# Substitutions in a minibinder against a bacterial MPN domain-containing protein

The target, a bacterial MPN domain-containing protein or one domain of it: MKKEVVKFIRLKQERIKIEGWEQLSASAISTPYDTVNLVEPFLKEADREMMLVIGLDTKNKPTVISIVAMGTLNQSTVSTREVFKPLLLSNSIRFIVVHNHPSGNTNPSKNDLKFTHKLKKAGDMMEIYLLDSIIYGDSIRSLLANDWGGIDIDKI

The starting binder, 75 residues long: MTKEEEIELLRELIATIEGLAYGVENGEEPIAENALDLNTGKPASAPTPERAKRLYKAAKRARRRLKRLEKEAKS

Predicted structure:
């Protein structure tokens, strides 16, 4: 019988070793760099755009990390249902979103600004407040943190 | 955002809350398989009865907000 090579692509669960995870995941978030230090292991080698949500408790300690979108990010692919479901299930009162640009360029697109604005409005309605929206690339770009060059998304 | 867009967004959020609450009422366990709960190290799971009460309260608050927005849109 002849054996043939069949190319097949499949998804699998991956185990990731993260040095200092127990301490890192228990530490309060104070700056955009604290957020990136927490989630960079999940974003650094991504071959496509994806968005993570990080829930925060009253002390700004992380409660949940969730992948909420993969592929080209816009208002239709960034689902408020997928963002808020993990937040509601984790007793989060604030949240941060982080997405990557595989190009490395951290300038926000119009789509980035639109879904950030939508998530901020949703957070205000739900009383689970969006603290920051961060773009990960060759560097990081904080869209909302005032001390880090953030913008007033409500005025754009 | 237009007022109409805000109303639609709020309706979507209410549906999310009520869907989770409905699952609890009917013995379903709403699990967010793609979400890592950092306090348990497991996927985020269905809330306790205490969390179910919080979901109902959140839905009630959100529906009051929706009623106000709909009234404003008619005036």
């Amino acid at each position: 019988m002849k054996k043939e090579v069949v190319k097949f692509i499949r998804l699998k669960q991956e185990r990731i070793k993260i040095e200092g995870w127990e301490q890192l995941s228990a530490s309060a978030i104070s700056t955009p760099y604290d957020t990136v230090n927490l989630v960079e292991p999940f974003l650094k080698e991504a071959d496509r755009e994806m968005m993570l949500v990080i829930g925060l408790d009253t002390k700004n300690k992380p409660t949940v990390i969730s992948i909420v979108a993969m592929g080209t990010l816009n208002q239709s692919t960034v689902s408020t249902r997928e963002v808020f479901k993990p937040l509601l299930l984790s007793n989060s009162i604030r949240f941060i979103v982080v997405h990557n640009h595989p190009s490395g360029n951290t300038n926000p697109s119009k789509n980035d600004l639109k879904f950030t604005h939508k998530l901020k409005k949703a957070g205000d309605m739900m009383e689970i407040y969006l603290l920051d929206s961060i773009i990960y690339g060759d560097s990081i770009r904080s869209l909302l943190a005032n001390d880090w060059g953030g913008i007033d998304i409500d005025k754009i | 955002m237009t007022k109409e867009e805000e109303i639609e967004l709020l309706r979507e959020l209410i549906a999310t809350i009520e869907g989770l609450a409905y699952g609890v009422e009917n013995g379903e366990e709403p699990i967010a398989e793609n979400a890592l709960d950092l306090n348990t190290g497991k996927p985020a799971s269905a809330p306790t009865p205490e969390r179910a009460k919080r979901l109902y309260k959140a839905a009630k608050r959100a529906r009051r907000r929706l009623k106000r927005l709909e009234k404003e849109a008619k005036s």

The binder's first helix lies across a helical surface of the target, where hydrophobic Phe84, Leu88, Leu89, Ala122, Met125 and Met126 sit among charged residues. Its second helix reaches target Asn91 and Glu127, while a short strand and adjoining loops pair with the target strand from Thr63 to Ile67.

All structures here are predictions, and the outcomes are computed from them rather than measured. Each trial makes substitutions in the best binder so far, called the incumbent.

## Trial 1: tyrosine in place of Ala32, serine in place of Leu38

Does this variant improve binding to the target?

Result: No; predicted binding is neither better nor worse, and the incumbent stays. Binder loop residue 38 gives up target Trp21 and Pro62 through Ile65 for a hydrogen bond to target Asp57. The pose shifts, and the new tyrosine meets target Val64, Pro86 and Leu89, perhaps compensating.

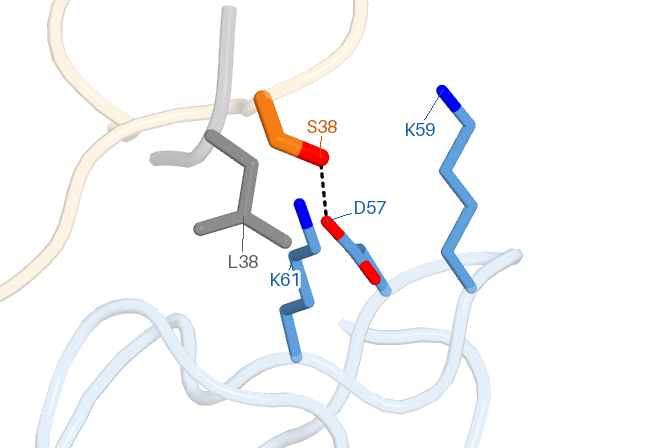
Serine (orange) in place of Leu38 (gray) near target Asp57, Lys59 and Lys61 (blue), with the old binder overlaid on the new pose. Here and below, any dashes link polar atoms that lie close in one sampled model; the text follows the consensus of the predictions, so the two can differ.

## Trial 2: asparagine in place of Leu9, tryptophan in place of Leu13

Suppose both enter the first helix. What happens to binding?

Result: It is predicted to weaken. Both leucines rest against target Ala122, Met125 and their neighbours. The polar asparagine keeps only target Met125, while the bulky tryptophan reaches target Thr80 and Arg81 in a shifted pose. Either could spoil a close hydrophobic fit.

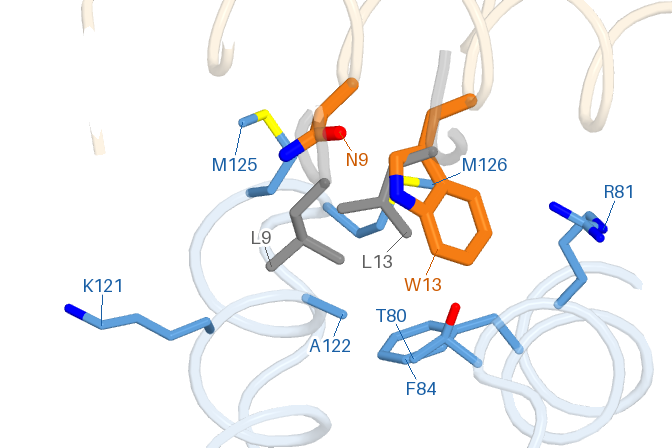
Asparagine in place of Leu9 and tryptophan in place of Leu13, with target Phe84, Ala122 and Met125.

## Trial 3: aspartate in place of Leu13, tyrosine in place of Leu36, isoleucine in place of Arg61, valine in place of Arg65

How does this variant bind compared with the incumbent?

Result: It is predicted to bind far more weakly. The binder cannot be placed reliably, so its new contacts are unknown. Burying a charge where binder Leu13 meets target Phe84 and Met126 is a plausible cause, though any of the substitutions could contribute.

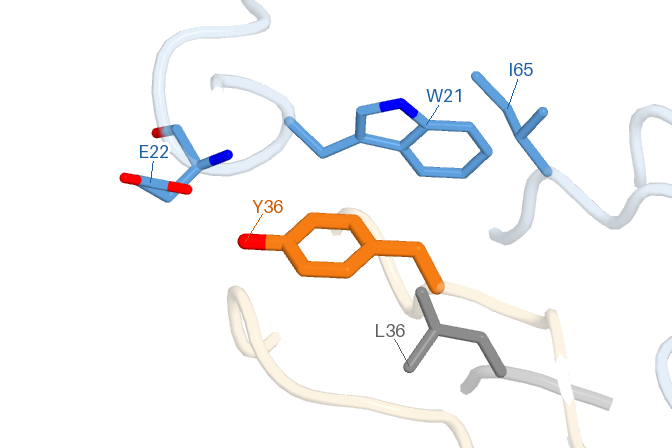
Tyrosine in place of Leu36, with target Trp21, Glu22 and Ile65.

## Trial 4: glutamine in place of Asp37, histidine in place of Arg61

Is the effect on affinity enhancing, neutral or detrimental?

Result: Neutral, as modelled. Binder strand position 37 only grazes target Thr63 and Val64 with either side chain. The histidine loses the second helix's salt bridge to target Glu127, which suggests that this bridge is dispensable. Neither substitution is kept.

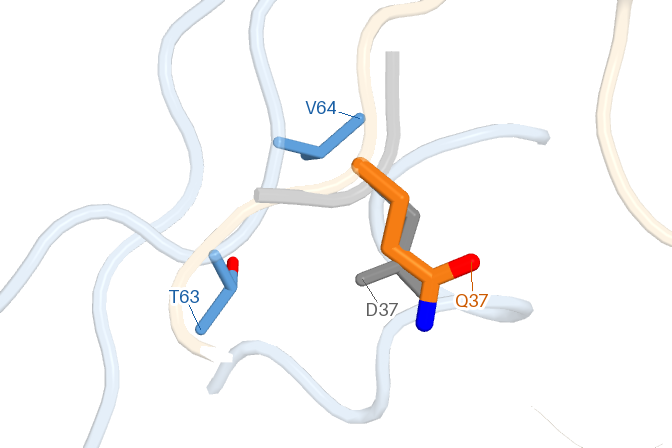
Glutamine in place of Asp37, with target Thr63 and Val64.

## Trial 5: phenylalanine in place of Leu13, Leu36 and Arg51, arginine in place of Asn34

Is this combination favourable or unfavourable for binding?

Result: Strongly unfavourable in the prediction, with no dependable pose. In the incumbent, Asn34 hydrogen-bonds to target Ser66 and Ile67, and Arg51 to the backbone of target Leu89. Disturbing these bonds while adding aromatic bulk may prevent docking, but no single cause is isolated.

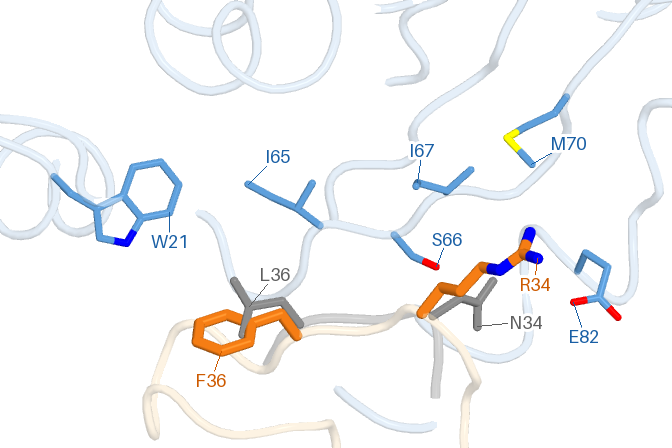
Arginine in place of Asn34 and phenylalanine in place of Leu36, with target Ile65, Ser66 and Ile67.

## Trial 6: tryptophan in place of Glu12, tyrosine in place of Ile17

Does this pair improve binding?

Result: No, a predicted regression. Binder position 12 trades a hydrogen bond to target Thr80 for contact with target Arg81, Phe84, Leu88 and Met126, and position 17 moves from target Met126 to Leu88. The binder shifts and its Leu13 leaves target Phe84, so the rings seem to displace existing packing.

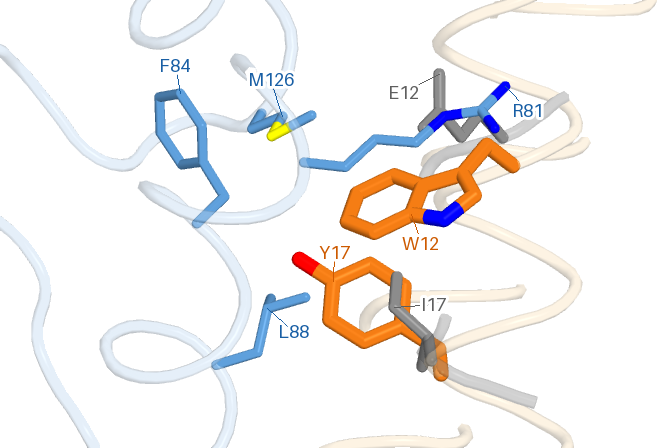
Tryptophan in place of Glu12 and tyrosine in place of Ile17 near target Phe84, Leu88 and Met126, with the old binder overlaid on the new pose.

## Trial 7: valine in place of Leu9, leucine in place of Ala35, alanine in place of Arg51 and Arg54

Suppose these are introduced together. What happens to binding?

Result: It is expected to weaken. The shorter valine keeps target Ala122 and Met125 but misses Thr80, Lys118 and Lys121. The alanines remove the second helix's hydrogen bonds to target Leu89 and Asn91. New contacts from binder Leu35 to target Val64, Pro86 and Leu89 apparently cannot compensate.

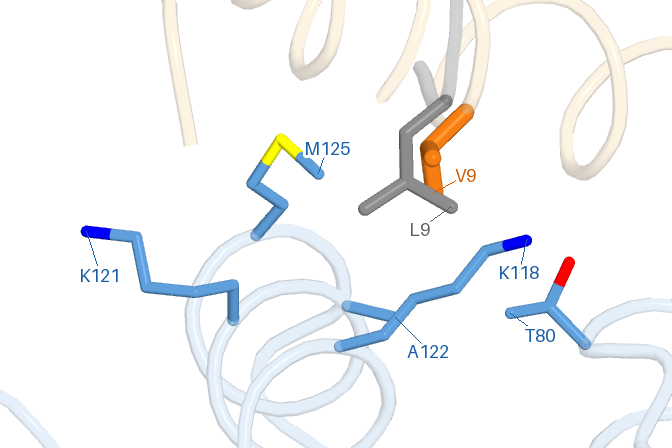
Valine in place of Leu9, with target Thr80, Lys118, Ala122 and Met125.

## Trial 8: alanine in place of Met1, isoleucine in place of Pro30

How does this variant compare with the incumbent?

Result: It is predicted to bind about equally well, and is not kept. The binder's first residue lets go of target Lys121, while the loop isoleucine settles against target Leu89, which proline only brushes. These changes may cancel, or each may matter little.

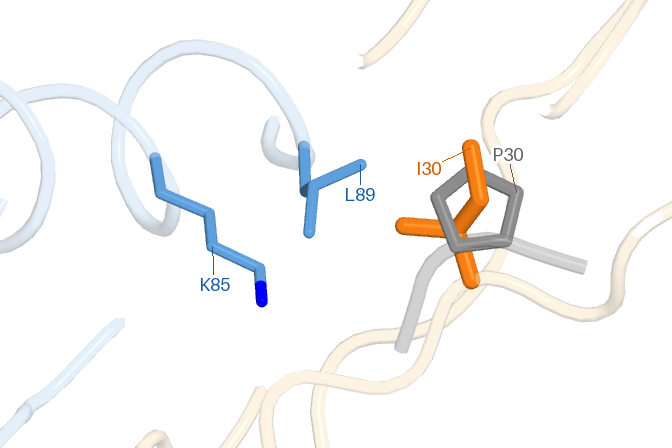
Isoleucine in place of Pro30, with target Lys85 and Leu89.

## Trial 9: isoleucine in place of Ala32, phenylalanine in place of Leu36, histidine in place of Arg61, tyrosine in place of Arg65

Is this set enhancing, neutral or detrimental?

Result: Detrimental to computed affinity. The isoleucine adds target Pro86 and Leu89, the phenylalanine keeps the backbone bond to target Ile65, and the tyrosine stays on target Met125. The bridge to target Glu127 disappears, but trial 4 tolerates that, so the contacts leave this decline unexplained.

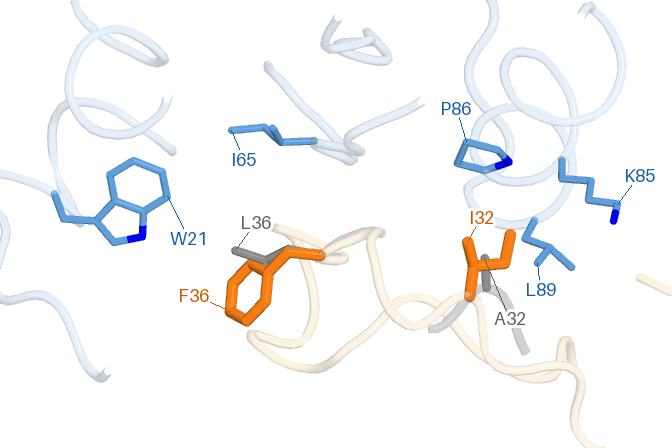
Isoleucine in place of Ala32 and phenylalanine in place of Leu36, with target Ile65, Pro86 and Leu89.

## Trial 10: methionine in place of Glu6, phenylalanine in place of Leu38

Is this pair favourable or unfavourable?

Result: Neither; it looks neutral in the prediction, and the incumbent stays. The methionine still touches target Met125 but cannot form glutamate's salt bridge to target Lys121. The phenylalanine preserves leucine's contacts and adds target Ser25, suggesting room for a ring there.

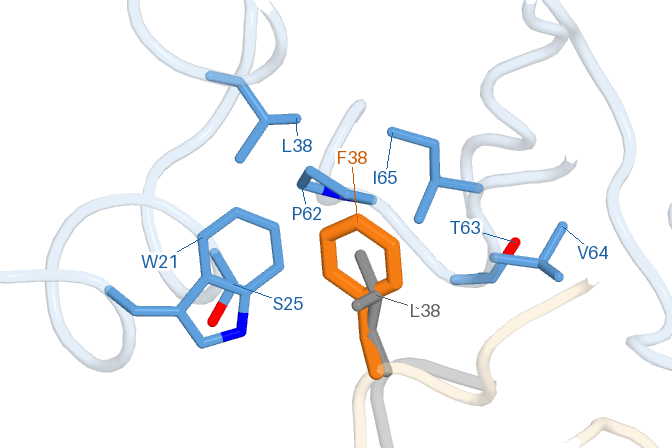
Phenylalanine in place of binder Leu38, with target Trp21, Ser25 and Pro62 through Ile65.

## Trial 11: isoleucine in place of Thr16, arginine in place of Ala58

Does this variant represent an improvement in binding?

Result: Yes, a predicted improvement, and it becomes the incumbent. Where alanine makes no lasting contact, arginine extends from the second helix to lie against target Ile128 and hydrogen-bond to the backbone of target Met126. The isoleucine, like threonine, rests on target Arg81. Arginine's reach is an attractive explanation, but the substitutions are not tested separately.

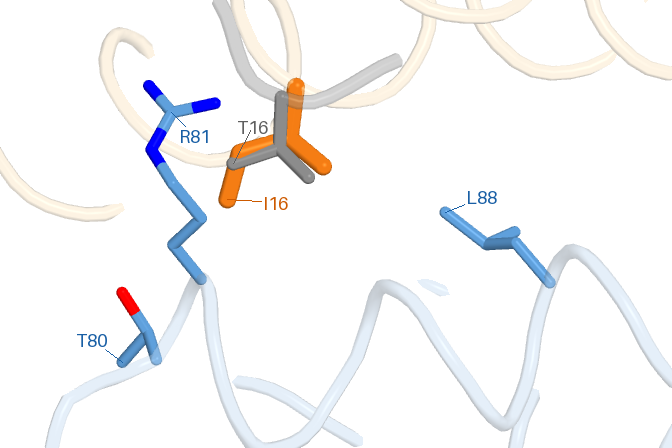
Isoleucine in place of Thr16, with target Thr80, Arg81 and Leu88.

## Trial 12: phenylalanine in place of Ile17, leucine in place of Ala46

Suppose the binder takes both. What happens to binding?

Result: It is predicted to weaken. The phenylalanine touches target Leu88 and Met126, as isoleucine does, and the loop leucine gains a firmer contact with target Leu89. However, binder Ala32 and Ala35 both lose target Pro86, hinting that the extra bulk unsettles packing elsewhere.

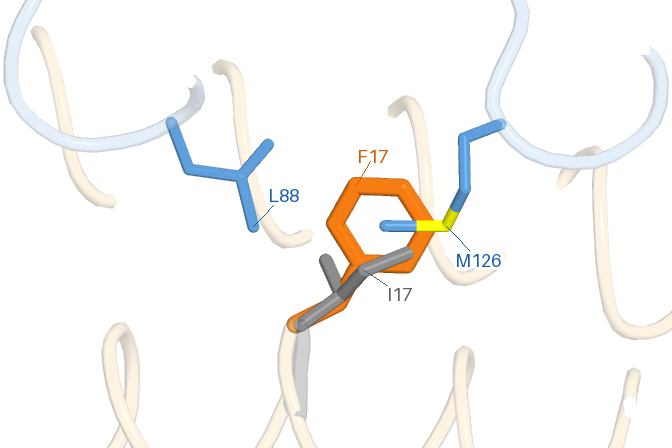
Phenylalanine in place of Ile17, with target Leu88 and Met126.

## Trial 13: tryptophan in place of Leu20, glutamate in place of Arg58

How does this variant bind relative to the incumbent?

Result: Far more weakly, as modelled. Glutamate cannot donate arginine's hydrogen bond to the backbone of target Met126, loses target Ile128, and may be repelled by target Glu127. The tryptophan retains target Lys85, Leu88 and Leu89, although its size could also be costly.

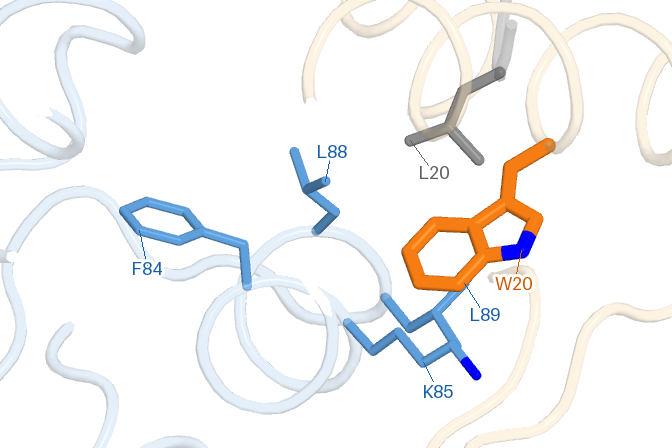
Tryptophan in place of Leu20, with target Phe84, Lys85, Leu88 and Leu89.

## Trial 14: arginine in place of Ile31 and Asn39

Are these loop substitutions enhancing, neutral or detrimental?

Result: Enhancing for predicted affinity, and both are carried forward. Binder Asn39 only skims target Thr63, whereas the longer, positive arginine forms a salt bridge with target Asp57. Binder position 31 keeps its backbone hydrogen bond to target Lys85. The bridge is the visible gain, though either arginine may contribute.

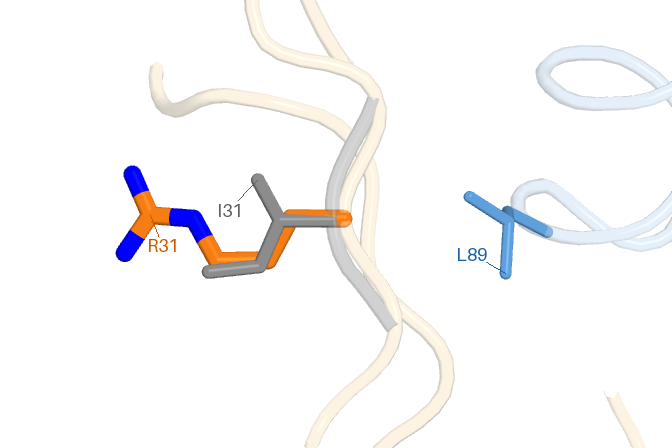
Arginine in place of Ile31, with target Leu89.

## Trial 15: isoleucine in place of Glu6, tryptophan in place of Leu9

Are these first-helix substitutions favourable or unfavourable?

Result: Strongly unfavourable for predicted binding. The tryptophan lies against target Lys118 and Lys121, abandoning leucine's contacts with target Ala122 and Met125. The isoleucine removes the salt bridge to target Lys121. Since trial 10 tolerates that loss, a poorly fitting tryptophan seems the likelier cause.

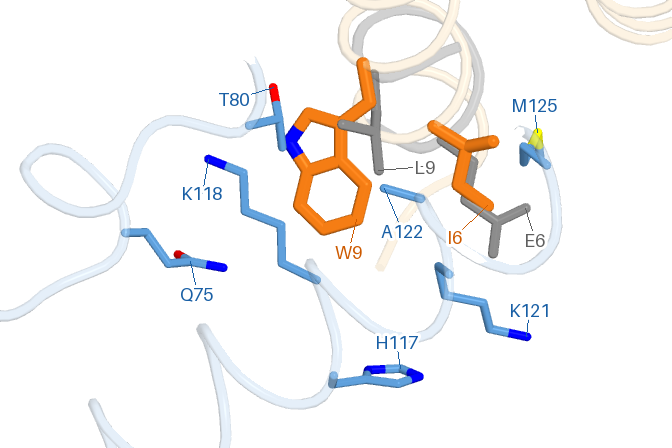
Isoleucine in place of Glu6 and tryptophan in place of Leu9, with target Lys118, Lys121, Ala122 and Met125.

## Trial 16: glutamate in place of Ile16, aspartate in place of Arg39, methionine in place of Arg58, tyrosine in place of Arg61

Does this combination improve binding?

Result: No, a computed regression. The glutamate gains a salt bridge to target Arg81, but the bridges to target Asp57 and Glu127 vanish. The methionine preserves packing against target Leu88 and Ile128 without the hydrogen bond to target Met126. Together, the polar losses appear to outweigh the gain.

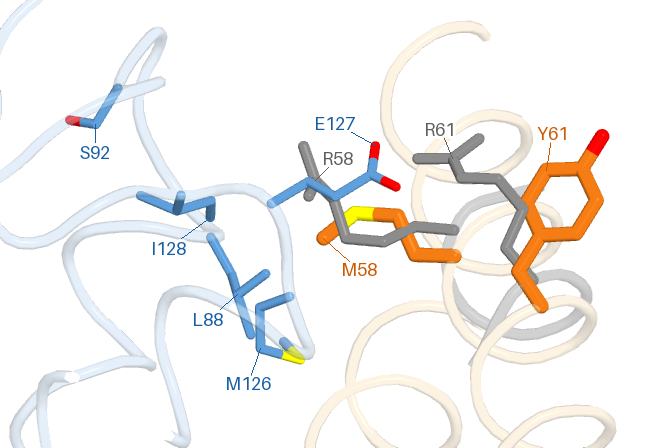
Methionine in place of Arg58 and tyrosine in place of Arg61, with target Leu88, Met126, Glu127 and Ile128.

## Trial 17: phenylalanine in place of Leu36, asparagine in place of Arg39, leucine in place of Arg58 and Glu70

Suppose all are introduced. What happens to binding?

Result: It is expected to weaken. The bridge to target Asp57 goes again, and binder Leu58 touches target Met126 and Glu127 without hydrogen bonding. Binder position 36 keeps its backbone bond, and position 70 remains outside the interface. The missing arginines may explain the decline, though phenylalanine could share responsibility.

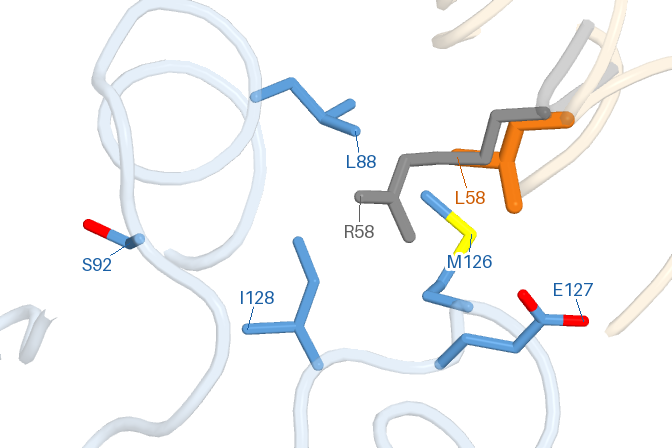
Leucine in place of Arg58, with target Leu88, Met126, Glu127 and Ile128.

## Trial 18: valine in place of Pro30 and Pro43, aspartate in place of Pro47, lysine in place of Arg64

How does this variant bind compared with the incumbent?

Result: It is predicted to bind more tightly, and all four substitutions are kept. Of these, only binder Val30 makes a lasting contact, against target Leu89. Binder Leu38 also trades target Trp21 for Leu24 and a backbone hydrogen bond to target Ser25. Trial 8 gains a similar contact at position 30 without net benefit, so replacing the prolines may help by letting the backbone adjust.

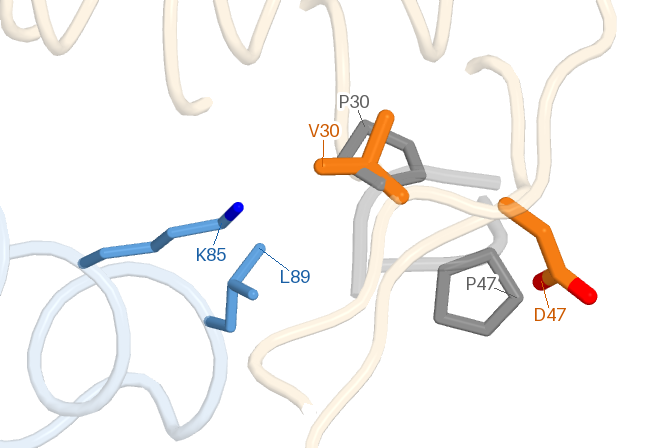
Valine in place of Pro30 and aspartate in place of Pro47, with target Lys85 and Leu89.

## Which design is best overall?

The variant from trial 18, which also carries the substitutions of trials 11 and 14, is predicted to bind far better than the starting design, with a confidently modelled interface.

Its sequence: MTKEEEIELLRELIAIIEGLAYGVENGEEVRAENALDLRTGKVASADTPERAKRLYKRAKRARKRLKRLEKEAKS

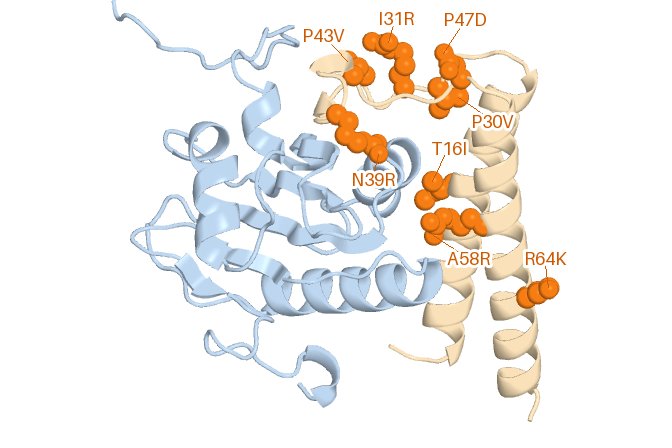
The final complex, with the target pale blue, the binder pale orange and side chains that differ from the start as orange spheres.

## What does this target want from a binder?

The predictions favour medium-sized aliphatic side chains along the binder's first helix. Its Leu9, Leu13, Ile17 and Leu20 cover target Phe84, Leu88, Ala122, Met125 and Met126, and its Ile16 rests on target Arg81. Alongside, binder Asn34, Leu36 and Leu38 pair through their backbones with the target strand, and binder Val30 covers target Leu89.

At the rim, they favour long hydrogen-bond donors. Binder Arg58 both packs and bonds to the backbone of target Met126. Binder Arg39, introduced with Arg31, first reaches target Asp57 and in the final design bonds to the backbone of target Ser90. The salt bridges from binder Glu6 and Arg61 appear less important.

Because substitutions always come in groups, the cautions are inferences. The predictions favour keeping aromatic rings out of binder positions 9, 12, 13, 17, 20 and 36, avoiding a shorter side chain at 9 or a polar one at 9 or 13, and retaining the arginines at 39 and 58.